Tuning a nanobody against an FHA domain-containing protein

The starting design is a nanobody (VHH) modelled against an FHA domain-containing protein from the Parcubacteria group. Every structure and binding effect here comes from computation, not measurement.

Target: MEDTRMGPHSADDTVINKCQAYFQLLIFTFGHKEHIANLKTGNNIIGRTDESDIIIRDCQVSKRHCTIQISPCGAFLSDDGSTNGTFVSCEKVGNSPRKLENGDTIHIGQSLLQFITNV

Starting nanobody: DVQLVESGGGLVQPGGSLRLSCAASGRLFRLVAIGWFRQAPGKEREFVVAINAADKTKDAVSLEGRFTISRDNAKNTVYLQINSLRPEDTAVYYCASSFSPDLAGYSREDRYNYWGQGTLVTVSS

Folding the sequences together gives this model.
């Protein structure tokens, strides 16, 4: 028997918990209003062009700059061969993915991306 | 969005000391680097010293350690202490902020996003 006992979206009740995990970037780019981008499970490509999942309007950001991968093991940031580098807490991300923690600040180009999560 | 206001400039005698302040507005202060530049009459603007969000500093080698930078996060202010003042230190001093954490780039003006209006330091001969 399917469990439909809660709310107007009964078909989704078993997959929607009241305290769901979320993963967000609070984005600050010189010359632009700050905004929030939501991160999806799997790969989130960050870059300057429309090919990216998260578009940063910053000419010092590469077309495909870096990727945040969200999985049950956590959130991992990789540099995708960027021209100007990817930094967390003023340390350059090297050849290995960097695990992100709530409140970490990612620096790319002239933009700041603050990683925010409730887990 | 960071707004920067310099203060503390004025007329001083050679050998004296002066402390300049760079007051920042906005919630991003703790996340940015702050650099000091100066421009003497008729000269190009030049790098003096910078401090990043992790409190790491970079100095212009030619200034021989006479310039010390510090950060007070409670007051959203960066200070520039200038010691053993010389007539050639006469200049307009500017603070600027950068989102880049990379110390190697801080001597470059194109790494800074927001600039203050400047404060004049005059060292009388």
């Amino acid at each position: 028997m399917e469990d439909t006992r809660m709310g107007p979206h009964s078909a989704d009740d078993t997959v929607i918990n009241k305290c769901q995990a979320y993963f967000q970037l609070l984005i600050f780019t010189f010359g632009h209003k700050e905004h929030i981008a939501n991160l999806k499970t799997g790969n989130n490509i960050i870059g300057r062009t429309d090919e990216s999942d998260i578009i940063i309007r910053d000419c010092q950001v590469s077309k495909r700059h870096c990727t945040i991968q969200i999985s049950p093991c956590g959130a991992f940031l990789s540099d995708d061969g960027s021209t100007n580098g990817t930094f967390v807490s003023c340390e350059k991300v090297g050849n290995s993915p960097r695990k992100l923690e709530n409140g970490d600040t990612i620096h790319i180009g002239q933009s700041l991306l603050q990683f925010i999560t409730n887990v | 969005d960071v707004q920067l206001v310099e203060s503390g400039g004025g007329l001083v005698q050679p050998g004296g000391s002066l402390r300049l302040s760079c007051a920042a507005s906005g919630r991003l202060f703790r996340l940015v680097a702050i650099g000091w530049f100066r421009q003497a009459p008729g000269k190009e603007r030049e790098f003096v010293v910078a401090i990043n969000a992790a409190d790491k500093t970079k100095d212009a080698v030619s200034l021989e350690g006479r310039f010390t930078i510090s950060r007070d996060n409670a007051k959203n202010t960066v200070y520039l202490q200038i010691n053993s003042l010389r007539p050639e230190d006469t200049a307009v001093y500017y603070c600027a902020s950068s989102f880049s954490p990379d110390l190697a780039g801080y001597s470059r003006e194109d790494r800074y996003n927001y600039w203050g209006q400047g404060t004049l330091v005059t060292v009388s001969s």

Residues are numbered sequentially along each chain, not by an antibody scheme. In the binder's CDR1, R27 and L28 rest on target F28, and R27 forms a salt bridge with target E34. In CDR2, A54 meets target C90. In CDR3, F99 lies against target F28, Q110, S111 and L112 and makes a backbone hydrogen bond to target H107, while P101 sits on target F87, C90 and H107. Binder N113 and Y114 cover target F30, and N113 hydrogen-bonds to target Q110. Each mutant is built on the running best, initially this design.

1. Q: Binder N52, in CDR2, only grazes target C90. After N52D, does predicted binding go down? A: Yes, it goes down, and the model finds no convincing placement for the mutant. Aspartate is about the size of asparagine, so the likely trouble is a negative charge beside a cysteine that offers no countercharge.

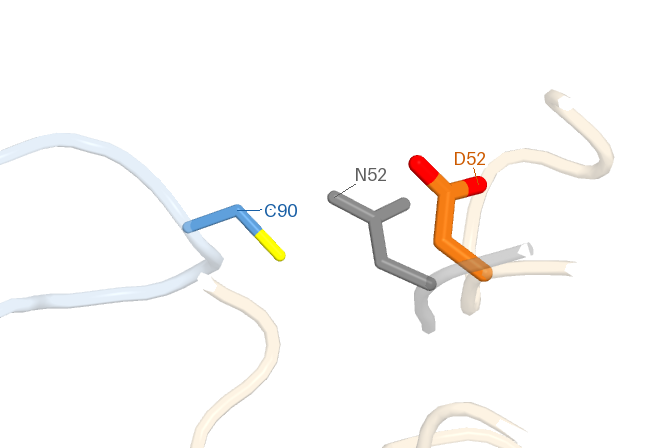
N52D beside target C90, with the old side chain in gray, the new one in orange and target residues in blue. Here and below, any dashes link polar atoms that lie close in one sampled model; the text counts only contacts that most of the models share.

2. Q: Binder L28, in CDR1, leans on target F28. Would dropping L28N from the panel mean missing a better predicted binder? A: No, drop it; predicted binding declines, and the docking becomes uncertain. A polar amide is probably a poor substitute for leucine's hydrocarbon against an aromatic ring.

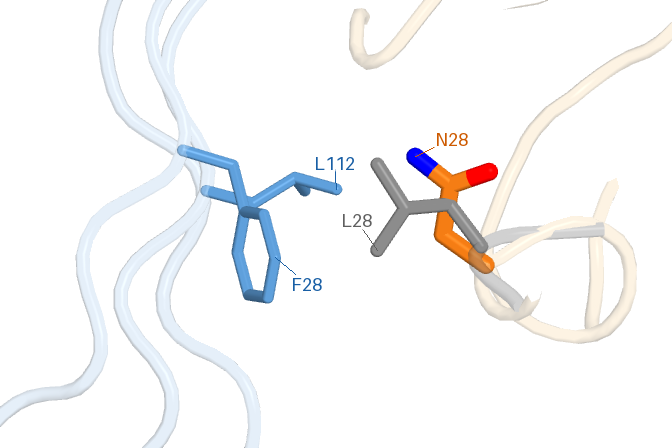
L28N near target F28 and L112, with the mutant laid onto the earlier design's pose.

3. Q: Binder L31, in CDR1, brushes target T105 and L112, while Y106, in CDR3, has no steady target contact. Does L31F/Y106F leave predicted binding better or worse than the running best? A: Better, and both swaps carry forward. Binder F31 now settles onto target T105 and L112 and makes a backbone hydrogen bond to target H107; F106 stays out of contact. The larger ring plausibly fills space over these strands, though neither swap is tested alone.

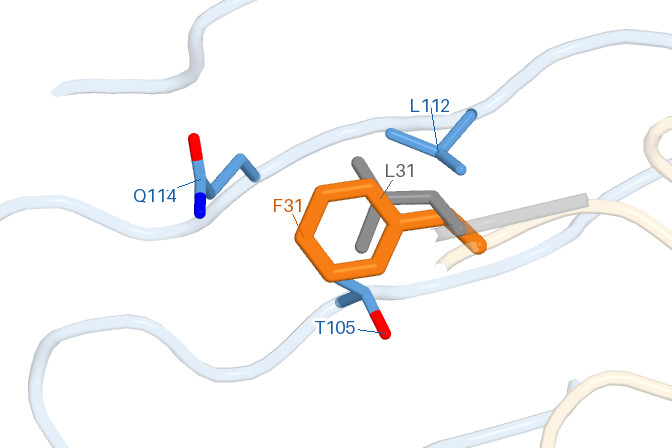
L31F with target T105, L112 and Q114.

4. Q: Binder L28 still rests on target F28. How would you rate L28I as a change to predicted binding? A: Harmful, most likely. I28 keeps that contact, but binder R27 comes off target F28 and binder F99 loses its backbone bond to target H107. Isoleucine branches closer to the backbone than leucine, which may unsettle its neighbours in this particular design.

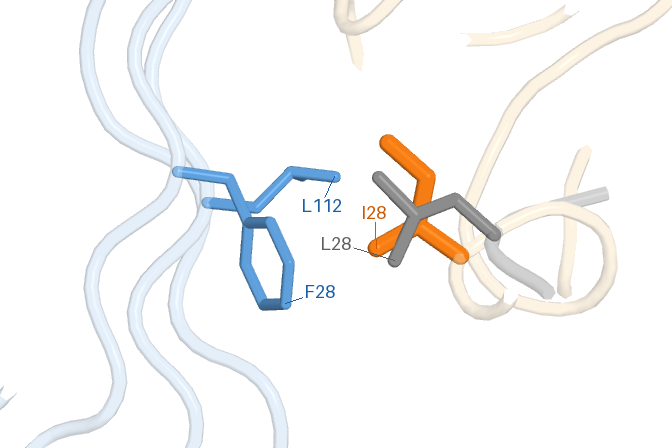
L28I beside target F28 and L112.

5. Q: Neither binder V32, in CDR1, nor D55, in CDR2, touches the target consistently. Is a gain, a loss or no change predicted from V32I/D55G? A: A gain, and the pair joins the running best. The new residues also stay off the target, so contacts do not explain it. Isoleucine might fill out the nanobody's own packing, or glycine might ease a turn.

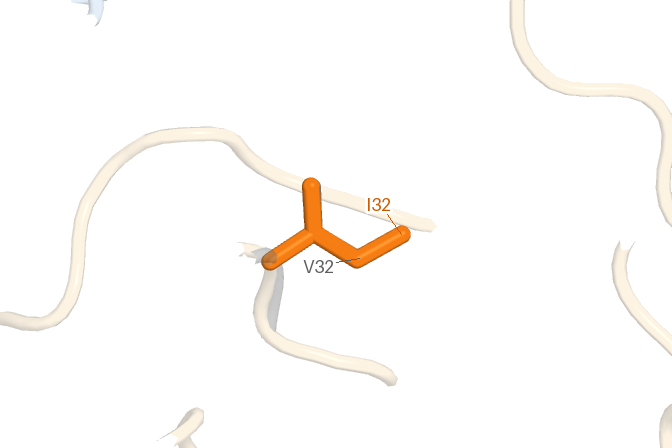
V32I, with no target residue close enough to draw.

6. Q: Binder L28 lies on target F28, and A53, in CDR2, skims target C90. After L28I/A53S, does modelled binding fall? A: Yes, steeply, and no reliable complex emerges. L28I alone kept a defined pose in an earlier background, so suspicion falls on the added hydroxyl near target C90, or on the combination. A53S is not isolated.

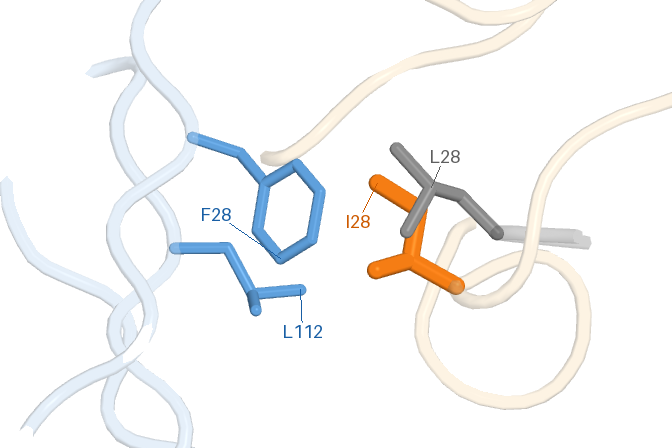
The L28I swap of this mutant, near target F28 and L112.

7. Q: In the binder's CDR3, A104 has no steady target contact, R111 makes a backbone hydrogen bond to target Q110, and N113 touches target F30 and hydrogen-bonds to Q110. Would discarding A104S/R111N/N113Q cost us a better binder? A: No; predicted binding declines sharply. Binder S104 and N111 make no lasting target contact, and Q113 lies against target F30 and Q110 without a hydrogen bond. Losing both polar links to Q110 may loosen this end of CDR3.

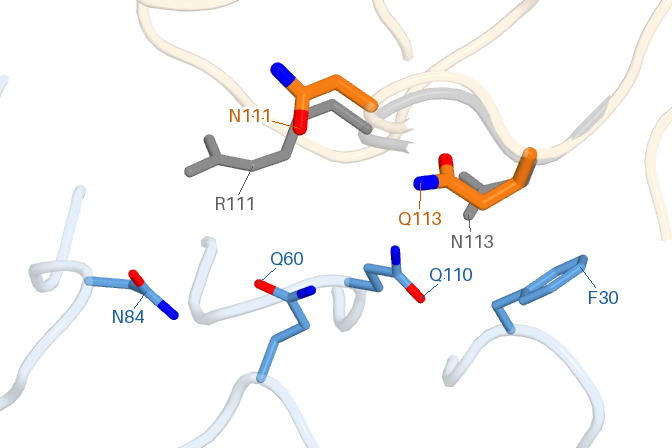
N113Q and R111N with target F30, Q60, N84 and Q110.

8. Q: In the binder's CDR3, S98 lightly touches target Q110 and D102 rests against target F87. Is S98E/D102S expected to bind better or worse than the running best? A: Much worse, with no trustworthy pose. Glutamate may crowd the spot beside binder F99, or serine may be too short to cover target F87. This mutant cannot separate the two.

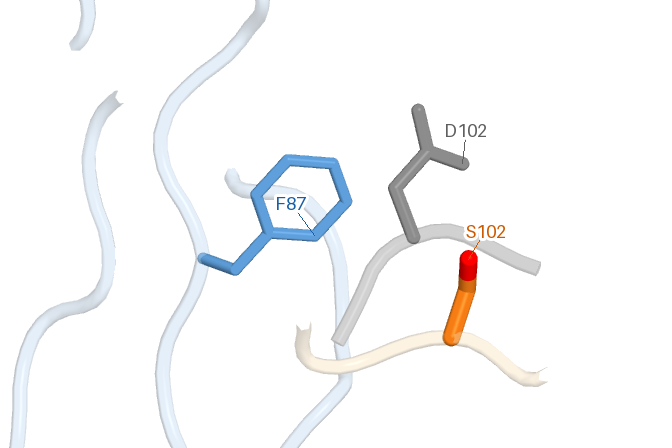
D102S next to target F87.

9. Q: Binder R111 and N113 both hydrogen-bond to target Q110, and N113 also touches target F30. How does R111N/N113Q rate for predicted binding, with A104 left alone? A: Very harmful, most likely. Again binder N111 loses contact, and Q113 meets target F30 and Q110 without a hydrogen bond. The pair is enough for a large loss without A104S, which strengthens the inference that target Q110 needs a polar partner.

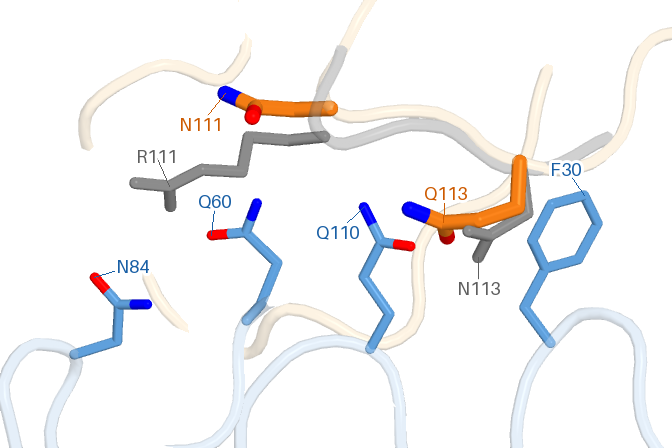
R111N and N113Q amid target F30, Q60, N84 and Q110.

10. Q: Binder L28 contacts target F28, A53 grazes target C90, and N113 touches target F30 while bonding to target Q110. Gain, loss or no change in predicted binding from L28I/A53S/N113Q? A: A large loss, and the model cannot place the nanobody with confidence. L28I/A53S already behaves this way, so we learn little about N113Q except that it does not rescue that pair.

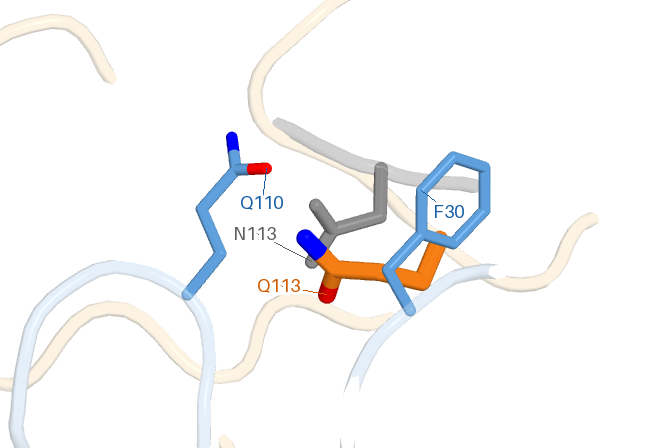
N113Q beside target F30 and Q110.

11. Q: Binder A54 sits on target C90, R111 bonds through the backbone to target Q110, and Y114, in CDR3, covers target F30. Does A54G/R111Y/Y114W lower predicted binding? A: Yes, by a wide margin, leaving no dependable pose. Glycine removes the methyl group that met target C90, while the other swaps put new bulk into CDR3. Any of them could be responsible.

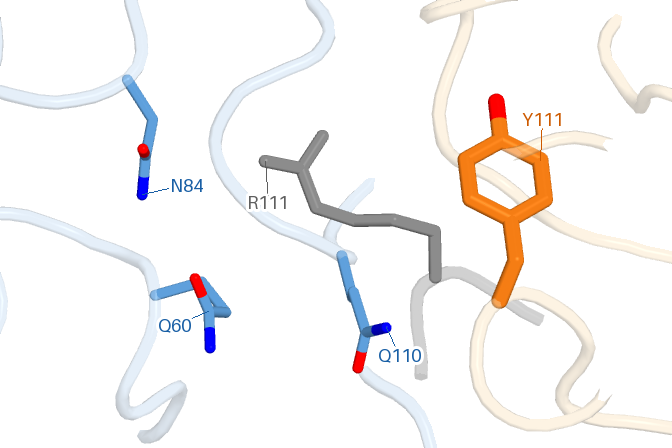
R111Y near target Q60, N84 and Q110.

12. Q: Binder L28 rests on target F28, L103 in CDR3 has no steady target contact, and N113 touches target F30 and bonds to target Q110. Would skipping L28I/L103P/N113Q mean missing a better binder? A: Yes, keep it; it is predicted to bind better and becomes the running best. Binder I28 stays on target F28, and P103 remains out of contact. Q113 lies against target F30 and Q110 and this time hydrogen-bonds to Q110, although binder R111 loses its own bond there. Proline may stiffen CDR3 in a shape that suits the longer glutamine, but L103P is not tested alone. Swaps seen in losing mutants can evidently work in different company.

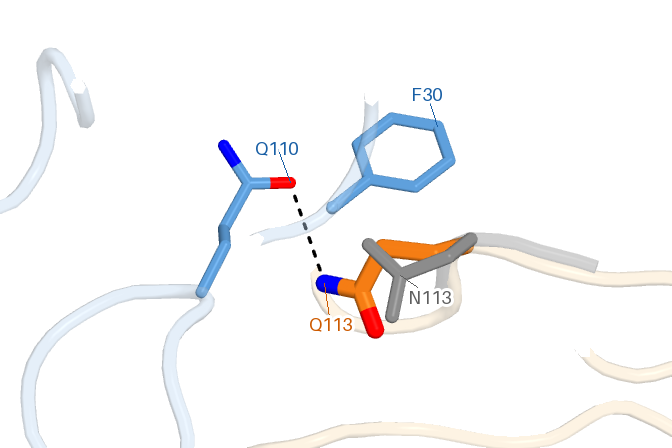
The N113Q swap of this mutant, with target F30 and Q110.

13. Q: Binder I34, in CDR1, makes no regular contact with the target. Does I34M leave computed binding better or worse than the running best? A: Better, so it is kept. M34 does not engage the target either, and contacts offer no explanation. This position usually faces a nanobody's core, where flexible methionine might support the loops more comfortably.

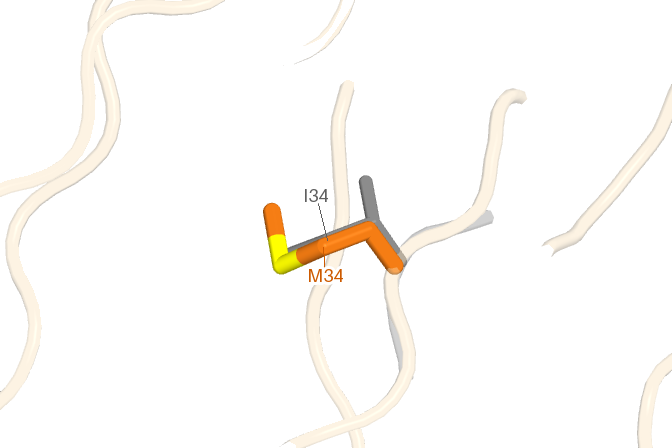
I34M, with no target residue near enough to show.

14. Q: Binder N52 now rests on target C90, F99 spans target F28, F30, Q110, S111 and L112, and P101 meets target F87, C90 and H107. How would you rate N52D/F99L/P101R for predicted binding? A: Strongly harmful, most likely; no credible docking remains. Leucine offers less surface than phenylalanine, and arginine puts a long, charged chain where a compact ring fitted. N52D already hurt on its own earlier, so the blame cannot be apportioned.

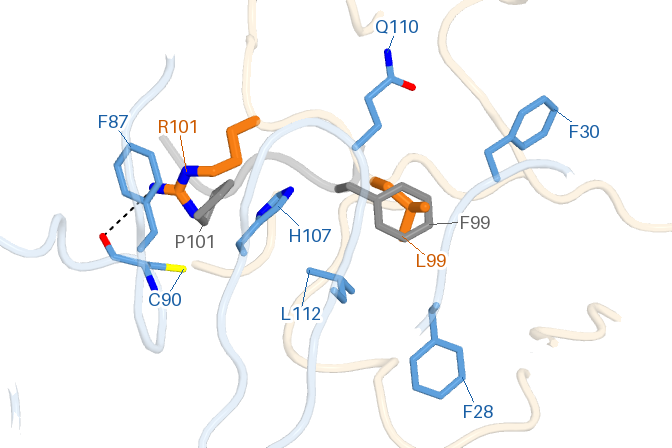
F99L and P101R with target F28, F30, F87, C90, H107, Q110 and L112.

15. Q: Binder N52 and P101 both touch target C90, and P101 also meets target F87 and H107. Is a gain, a loss or no change expected from N52Y/P101W? A: A large loss, with the pose again unresolved. Two big aromatic side chains probably overfill the space around target C90, and removing proline may also relax CDR3.

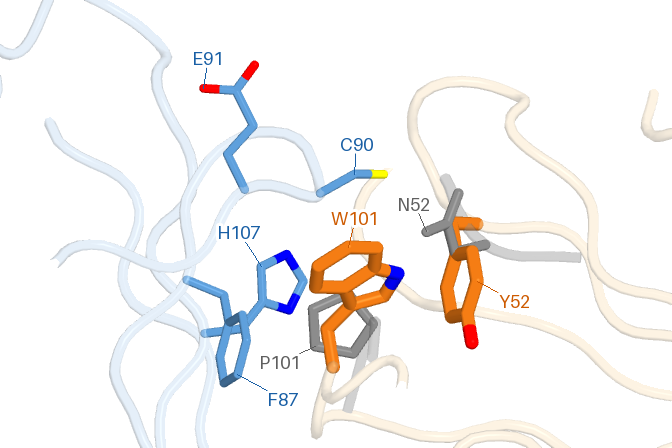
P101W and N52Y near target F87, C90, E91 and H107.

The overall best is the design from mutant 13, carrying L28I/L31F/V32I/I34M/D55G/L103P/Y106F/N113Q. It is predicted to bind far better than the start, with a confidently modelled interface.

Final nanobody: DVQLVESGGGLVQPGGSLRLSCAASGRIFRFIAMGWFRQAPGKEREFVVAINAAGKTKDAVSLEGRFTISRDNAKNTVYLQINSLRPEDTAVYYCASSFSPDPAGFSREDRYQYWGQGTLVTVSS

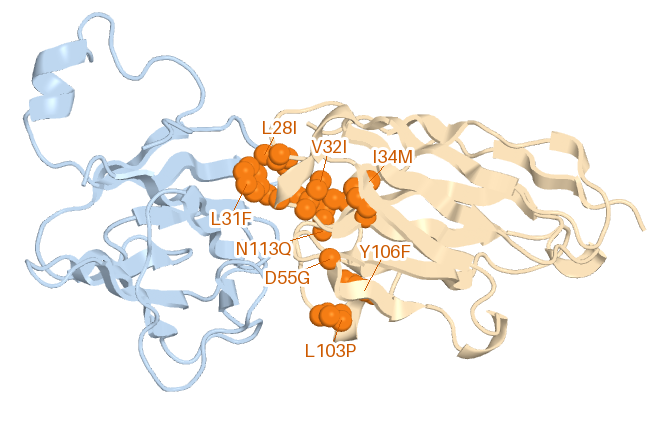
The final complex, with the target in pale blue, the binder in pale orange and side chains that differ from the start as orange spheres.

For this target, the predictions favor hydrophobic cover over its strands: an aromatic ring at binder 31 on target T105 and L112, an aliphatic side chain at binder 28 on target F28 and L112, and binder F99 reaching across target F28, F30 and Q110 through L112. Around target F87 and C90, they favor keeping the modest-sized binder residues N52, A53, A54, P101 and D102. At the edges, binder R27 pairs with target E34, Y114 covers target F30, and an amide at binder 113 hydrogen-bonds to target Q110.

The predictions argue against asparagine at binder 28, added charge or bulk near target C90, and leaving target Q110 without a hydrogen bond, although much of this evidence comes from combined swaps. They also favor exploring positions that do not touch the target, such as binder 34, and retesting conservative swaps in new combinations.